Interviewer: The target is an SRPBCC family protein from Actinomycetota: MTNVTVDIIIDAPCEAVWDVVFDWTRQGEWILGTKVSVASGDGASQGSVIEAWSGVGKVGFLDTFVISVWDRARICEVVHTGNVVVGTGTFEFFELPNNRTRFVWAEDLELPLGKLGQLGWPMAKPFFSFGVKKSLEKLARLVES

The starting binder is: SDEEEYRRILRTFIATLKRLIKEYAGDPYLRRHFESGLAVAQRHLATGEMNIFEVFFALFFPQ

Predicted structure:
């Protein structure tokens, strides 16, 4: 298991941040190369299944996850159940003074077993963290606009 | 700048992969993965592309 945690302070209340983050139709506006659809359920409650395609051109992967915790404007937890990404993701929303939010995105992922995972993931993790941080910066701009 | 930070990450990634390719030259499975990641990272460094998913995908899911 490896953990990636990235956070950002957004100049908007938690409810506003929540509404943008979990508008699945808009996720591609701030996560580059991603298209999201609701595969089962309403997409806004525990047990909903979401599919996210991330890629460039014809090259990409499918991330399937189930919403395991849904506490509006406080926390959403997901369990990745696909073939490529396995583990848990959390999205936490902390109120700050002056109607600001500290948004924390954490992923606790199961690595591919063996030497590839052992050697490859430490090298890939900085790209993942960089990408997540850039995505959060775009999210902040969308919410604050 | 974002480009500078991404390029620093790319350079470290490339250097590490070159060492691993030499170290694991006798392992075709690992070599294929490392070479795939290396090729994409070198292309990004040369072109100025900044697509973290492409580099990540190339390492773990070579074509």
């Amino acid at each position: 298991m490896t953990n990636v945690t990235v956070d950002i302070i957004i100049d908007a209340p938690c409810e506003a941040v929540w509404d943008v983050v979990f508008d699945w139709t808009r996720q591609g506006e701030w996560i580059l190369g991603t298209k999201v659809s609701v595969a089962s359920g309403d997409g806004a409650s525990q047990g909903s299944v979401i599919e996210a395609w991330s890629g460039v051109g014809k090259v990409g992967f499918l991330d399937t996850f189930v919403i395991s915790v849904w506490d509006r404007a406080r926390i959403c937890e997901v369990v990745h159940t696909g073939n490529v990404v396995v583990g848990t993701g959390t999205f936490e929303f902390f109120e700050l003074p002056n109607n600001r939010t500290r948004f924390v995105w954490a992923e606790d992922l199961e690595l591919p077993l063996g030497k590839l995972g052992q050697l490859g993931w430490p090298m890939a993790k900085p790209f993942f963290s960089f990408g997540v941080k850039k995505s959060l910066e775009k999210l902040a701009r969308l919410v604050e606009s | 700048s974002d480009e500078e930070e991404y390029r620093r990450i790319l350079r470290t990634f490339i250097a590490t992969l070159k060492r691993l390719i030499k170290e694991y030259a006798g392992d075709p499975y690992l070599r294929r993965h490392f070479e795939s990641g290396l090729a994409v990272a070198q292309r990004h460094l040369a072109t100025g592309e900044m697509n973290i998913f492409e580099v990540f995908f190339a390492l773990f899911f070579p074509q």

Designer: All structures and binding effects here are computed predictions, not measurements.

Interviewer: Binder Y29 touches target L116, L30 touches K115 and L116, and F57 touches V59 and F61. Should I prioritize Y29W+L30R+F57Y?

Designer: No, predicted binding falls sharply. No reliable pose emerges, so contacts cannot show which mutation is responsible.

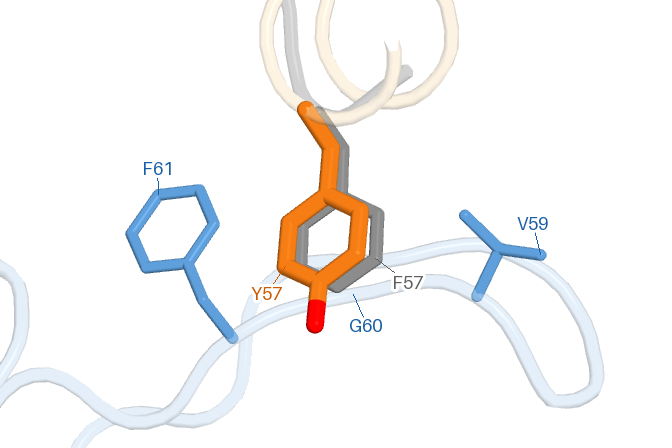
F57Y, with the old side chain gray, the new one orange, and target V59, G60 and F61 blue. In every panel, a dashed line is a polar contact in that particular model; the description keeps to bonds found in a majority of the models.

Interviewer: I52, in the binder's third helix, meets target F127 and G131. Does I52P still hold on as well?

Designer: Yes, and even better in the model, so it becomes the current lead. Proline adds target L32 and F130, while binder F53 gains target F128, G131 and V132. Its rigid ring may help seat this helix.

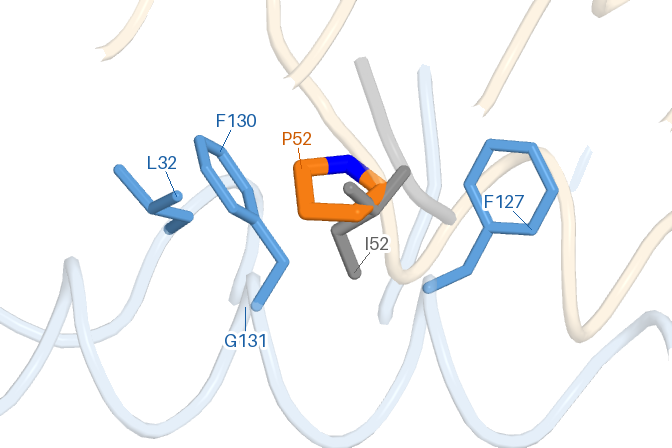
I52P beside target L32, F127, F130 and G131.

Interviewer: Second-helix H33 rests against target L116. Does H33F hold on more tightly?

Designer: Seemingly not; its predicted grip stays similar. Phenylalanine keeps that contact, though binder Y29 loses it. Either ring appears adequate.

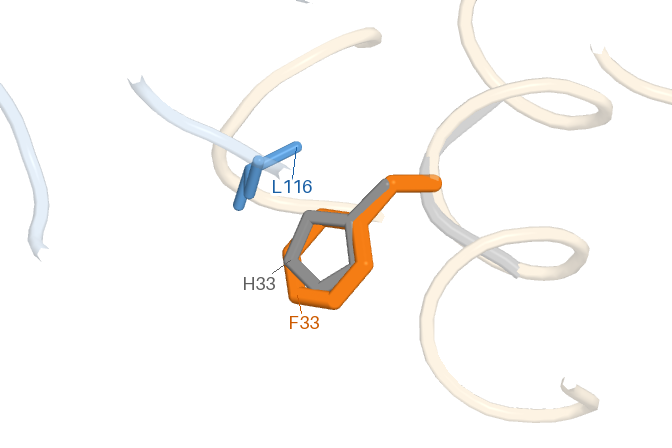
H33F beside target L116.

Interviewer: Binder P52 touches target L32, F127, F130 and G131. Is P52L worth prioritizing?

Designer: No, predicted binding falls. Leucine keeps only F127 and G131, and binder F53 swings toward target S54 and F61. Like isoleucine, it probably positions the helix less well than proline.

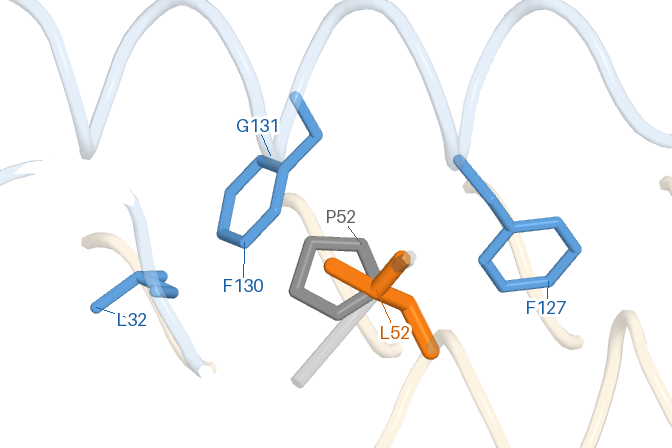
P52L beside target L32, F127, F130 and G131.

Interviewer: Binder E5 touches target F130, V40 has no steady partner, and F56 meets target W121, A124 and F128. Does E5A+V40L+F56W hold on as well as the current lead?

Designer: Yes, just as well, by prediction. Alanine only grazes F130, L40 stays uninvolved, and tryptophan meets target F61 and A124. Opposing effects could be cancelling.

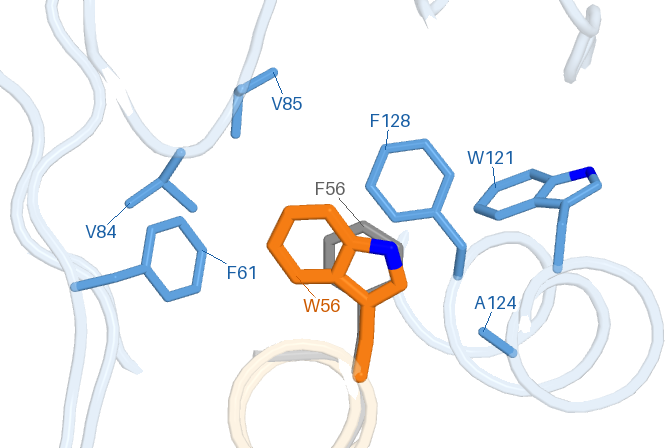
F56W among target F61, W121, A124 and F128.

Interviewer: Binder Y6 lies against target F127 and F130, L30 against K115 and L116, and V40 has no regular contact. Does Y6F+L30A+V40L grip more tightly?

Designer: Seemingly not; its modelled grip loosens. F6 keeps both partners, but A30 only brushes L116. Lost leucine packing is a plausible cause, though no mutant isolates it.

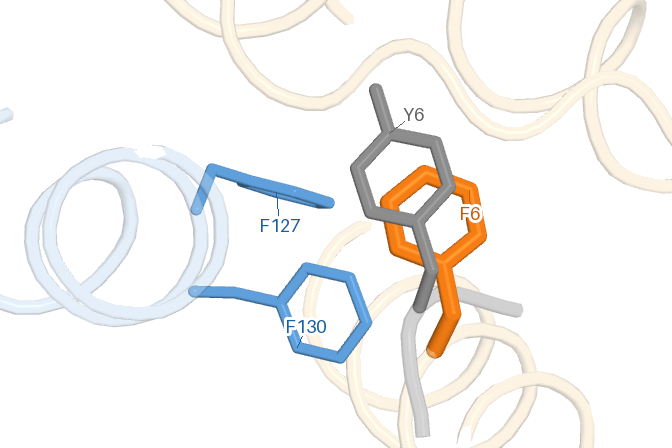
Y6F beside target F127 and F130.

Interviewer: First-helix F13 sits against target M123 and F127. Should I put F13R high on my list?

Designer: No, predicted binding drops steeply, leaving no dependable pose. Replacing a ring with a charge probably disrupts this hydrophobic patch.

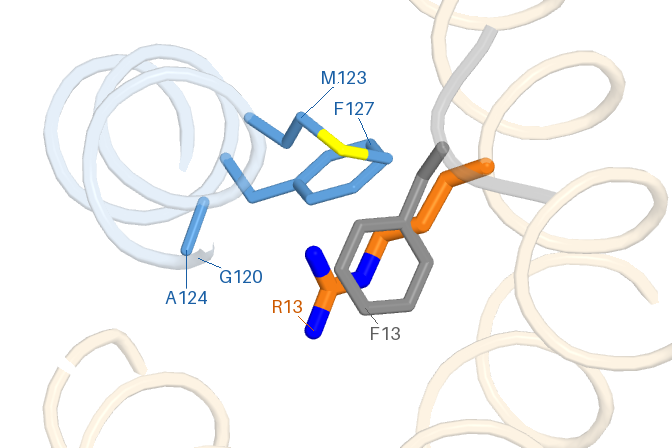
F13R with target G120, M123, A124 and F127.

Interviewer: Binder L17, a turn along, touches target M123. Does L17G keep its hold?

Designer: Yes, about equally well in the model. Glycine hardly reaches M123, but binder F34 now contacts it, perhaps compensating.

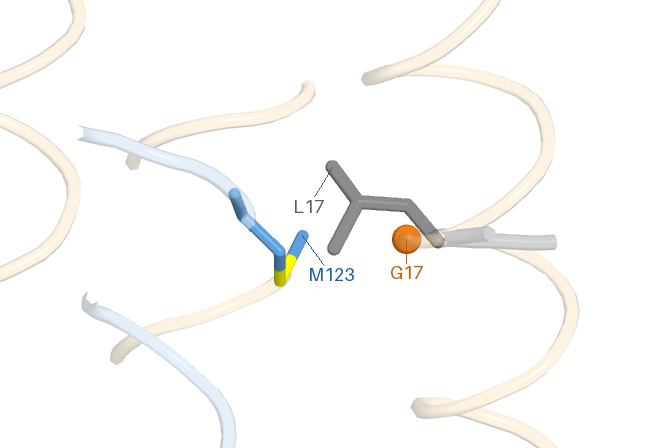
L17G beside target M123.

Interviewer: Second-helix Y29 leans on target L116. Does Y29F hold on more tightly?

Designer: Seemingly not; the computed grip is similar. The ring still meets L116, suggesting the hydroxyl contributes little.

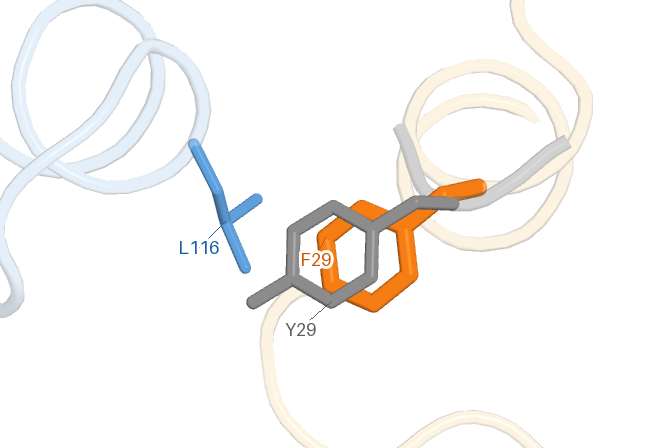
Y29F beside target L116.

Interviewer: First-helix Y6 spans target F127 and F130. Should I prioritize Y6R?

Designer: No, binding is expected to fall. Arginine retains only F130, and the binder's third helix loses some packing. These two target rings seem to prefer an aromatic neighbour.

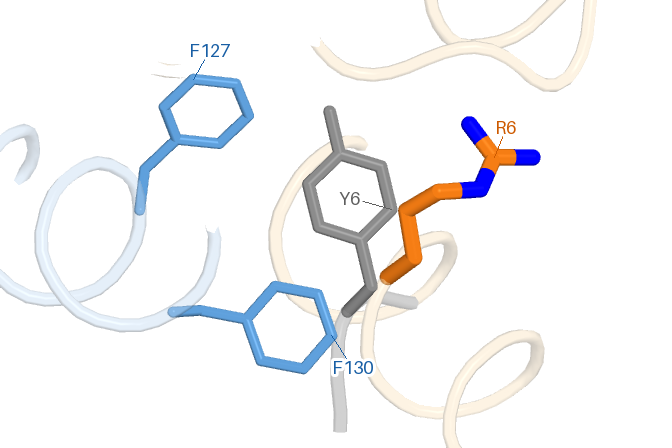
Y6R beside target F127 and F130.

Interviewer: Binder L10 touches target F127, Y29 touches L116, and F57 now touches S54 and F61. Does L10W+Y29D+F57H hold on as well as before?

Designer: No, it is predicted to hold less well. W10 keeps F127, D29 disengages, and H57 meets target V59. The pose shifts and binder P52 loses target F130 and G131, which may explain the decline without implicating any one mutation.

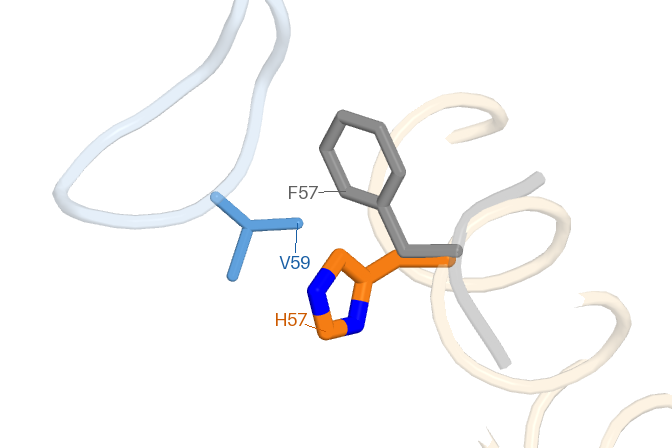
F57H near target V59, with the old binder laid onto the new pose.

Interviewer: First-helix Y24 contacts target K115 and L119. Does Y24T tighten the grip?

Designer: Seemingly not; the predicted grip hardly changes. Threonine makes no lasting contact, so the tyrosine's packing looks dispensable.

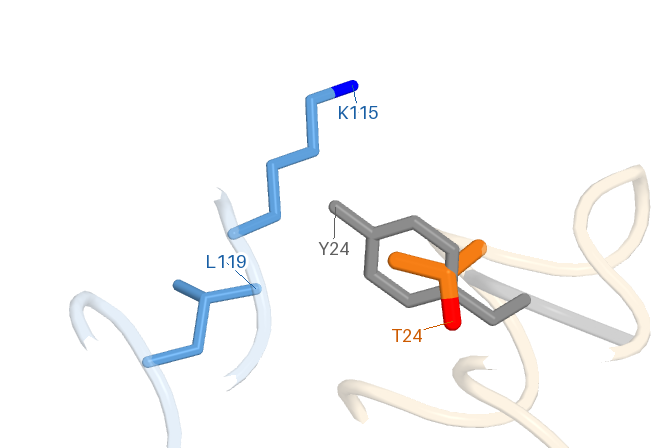
Y24T with target K115 and L119.

Interviewer: Returning to binder Y29, on target L116, does Y29T deserve priority?

Designer: Not particularly; predicted binding is about the same. Threonine lets go of the target, suggesting this ring is optional too.

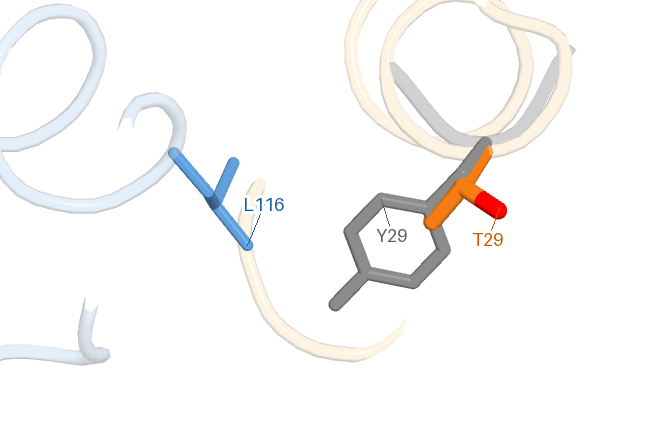
Y29T with target L116.

Interviewer: Binder L17 touches target M123, and F57 touches target S54 and F61. The binder's own F61, in a loop, meets target V84. Does L17A+F57L+F61M still hold on as well?

Designer: Yes, and better by prediction, so all three join I52P in the current lead. A17 skims M123, L57 lies on target G55, V59 and F61, and M61 meets target G60. Slimmer hydrophobic side chains may fit these strands better, but the credit cannot be divided.

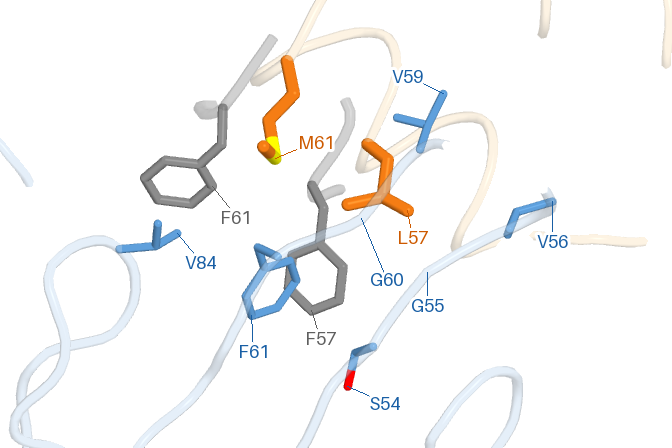
F57L+F61M among target S54, G55, V59, G60, F61 and V84.

Interviewer: With binder L57 on target G55, V59 and F61, does L57R hold on more tightly?

Designer: Seemingly not; its computed grip loosens. Arginine hydrogen-bonds to target S54 and keeps F61, but leaves G55 and V59. The bond probably cannot repay the lost packing and the cost of partly burying a charge.

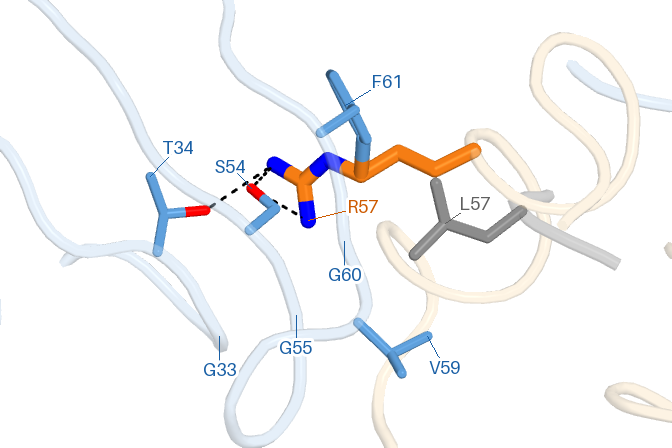
L57R among target S54, G55, V59 and F61.

Interviewer: First-helix E5 rests on target F130. Should I prioritize E5Y?

Designer: No particular reason; modelled binding is essentially unchanged. Tyrosine also meets F130, which gains binder D2 as a partner but loses I9. Packing seems merely to be redistributed.

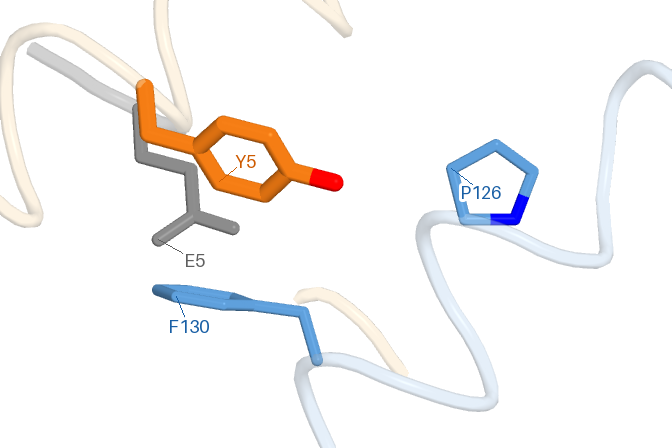
E5Y beside target P126 and F130.

Interviewer: Third-helix F56 now contacts target W121 and A124. Does F56I keep its hold?

Designer: Yes, and the predicted hold improves, making this the current lead. Isoleucine keeps A124 and trades W121 for target F127 and F128, while binder F60 gains target L111 and L113. A compact, branched side chain may nest against the target helix better than a large ring.

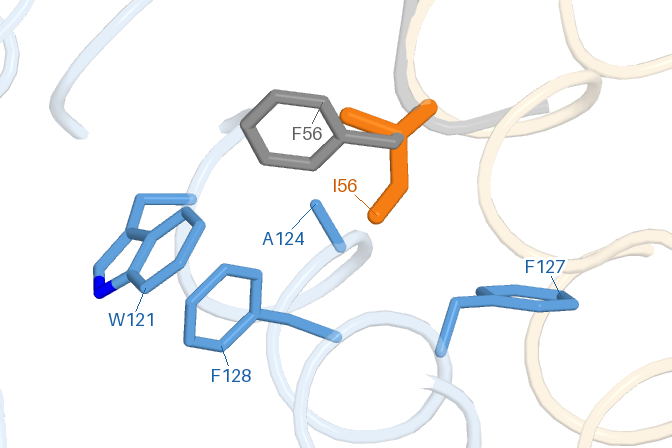
F56I among target W121, A124, F127 and F128.

Interviewer: E23, in the binder's first helix, has no stable target contact. Does E23K grip more tightly?

Designer: Seemingly not; the expected grip stays similar. Lysine finds no partner either, so the charge here probably matters little.

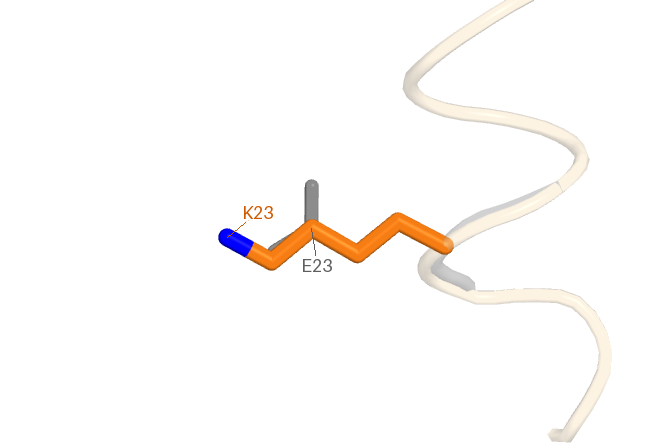
E23K, with no target residue close enough to draw.

Interviewer: Which design comes out best overall?

Designer: L17A+I52P+F56I+F57L+F61M, which is predicted to bind far better than the start, with a confidently modelled interface: SDEEEYRRILRTFIATAKRLIKEYAGDPYLRRHFESGLAVAQRHLATGEMNPFEVILALFMPQ

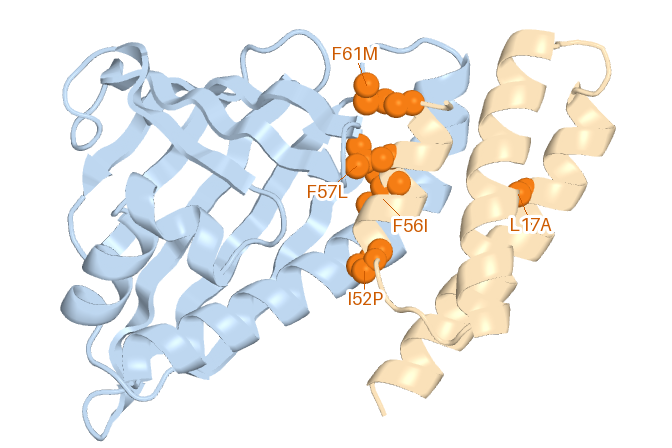
The final complex, with the target pale blue, the binder pale orange, and side chains that differ from the start as orange spheres.

Interviewer: What does this target want from a binder?

Designer: The predictions favor hydrophobic packing along its helical surface, especially target M123, F127 and F130, met by aromatic rings at binder positions 6 and 13. In the binder's third helix, they favor proline at 52 and isoleucine at 56. Against the target's strands, they favor leucine at 57 with methionine at 61, although that gain comes as a package with L17A. Keeping binder L30 against target K115 and L116 looks prudent, on evidence from combined mutations only.

Binder positions 5, 17, 23, 24, 29 and 33 each tolerate the single mutations tried, so a contact alone does not make a residue important. The predictions argue against swapping P52 for a larger aliphatic residue, and against arginine at 6, 57 and especially 13, where the target offers mostly nonpolar surface.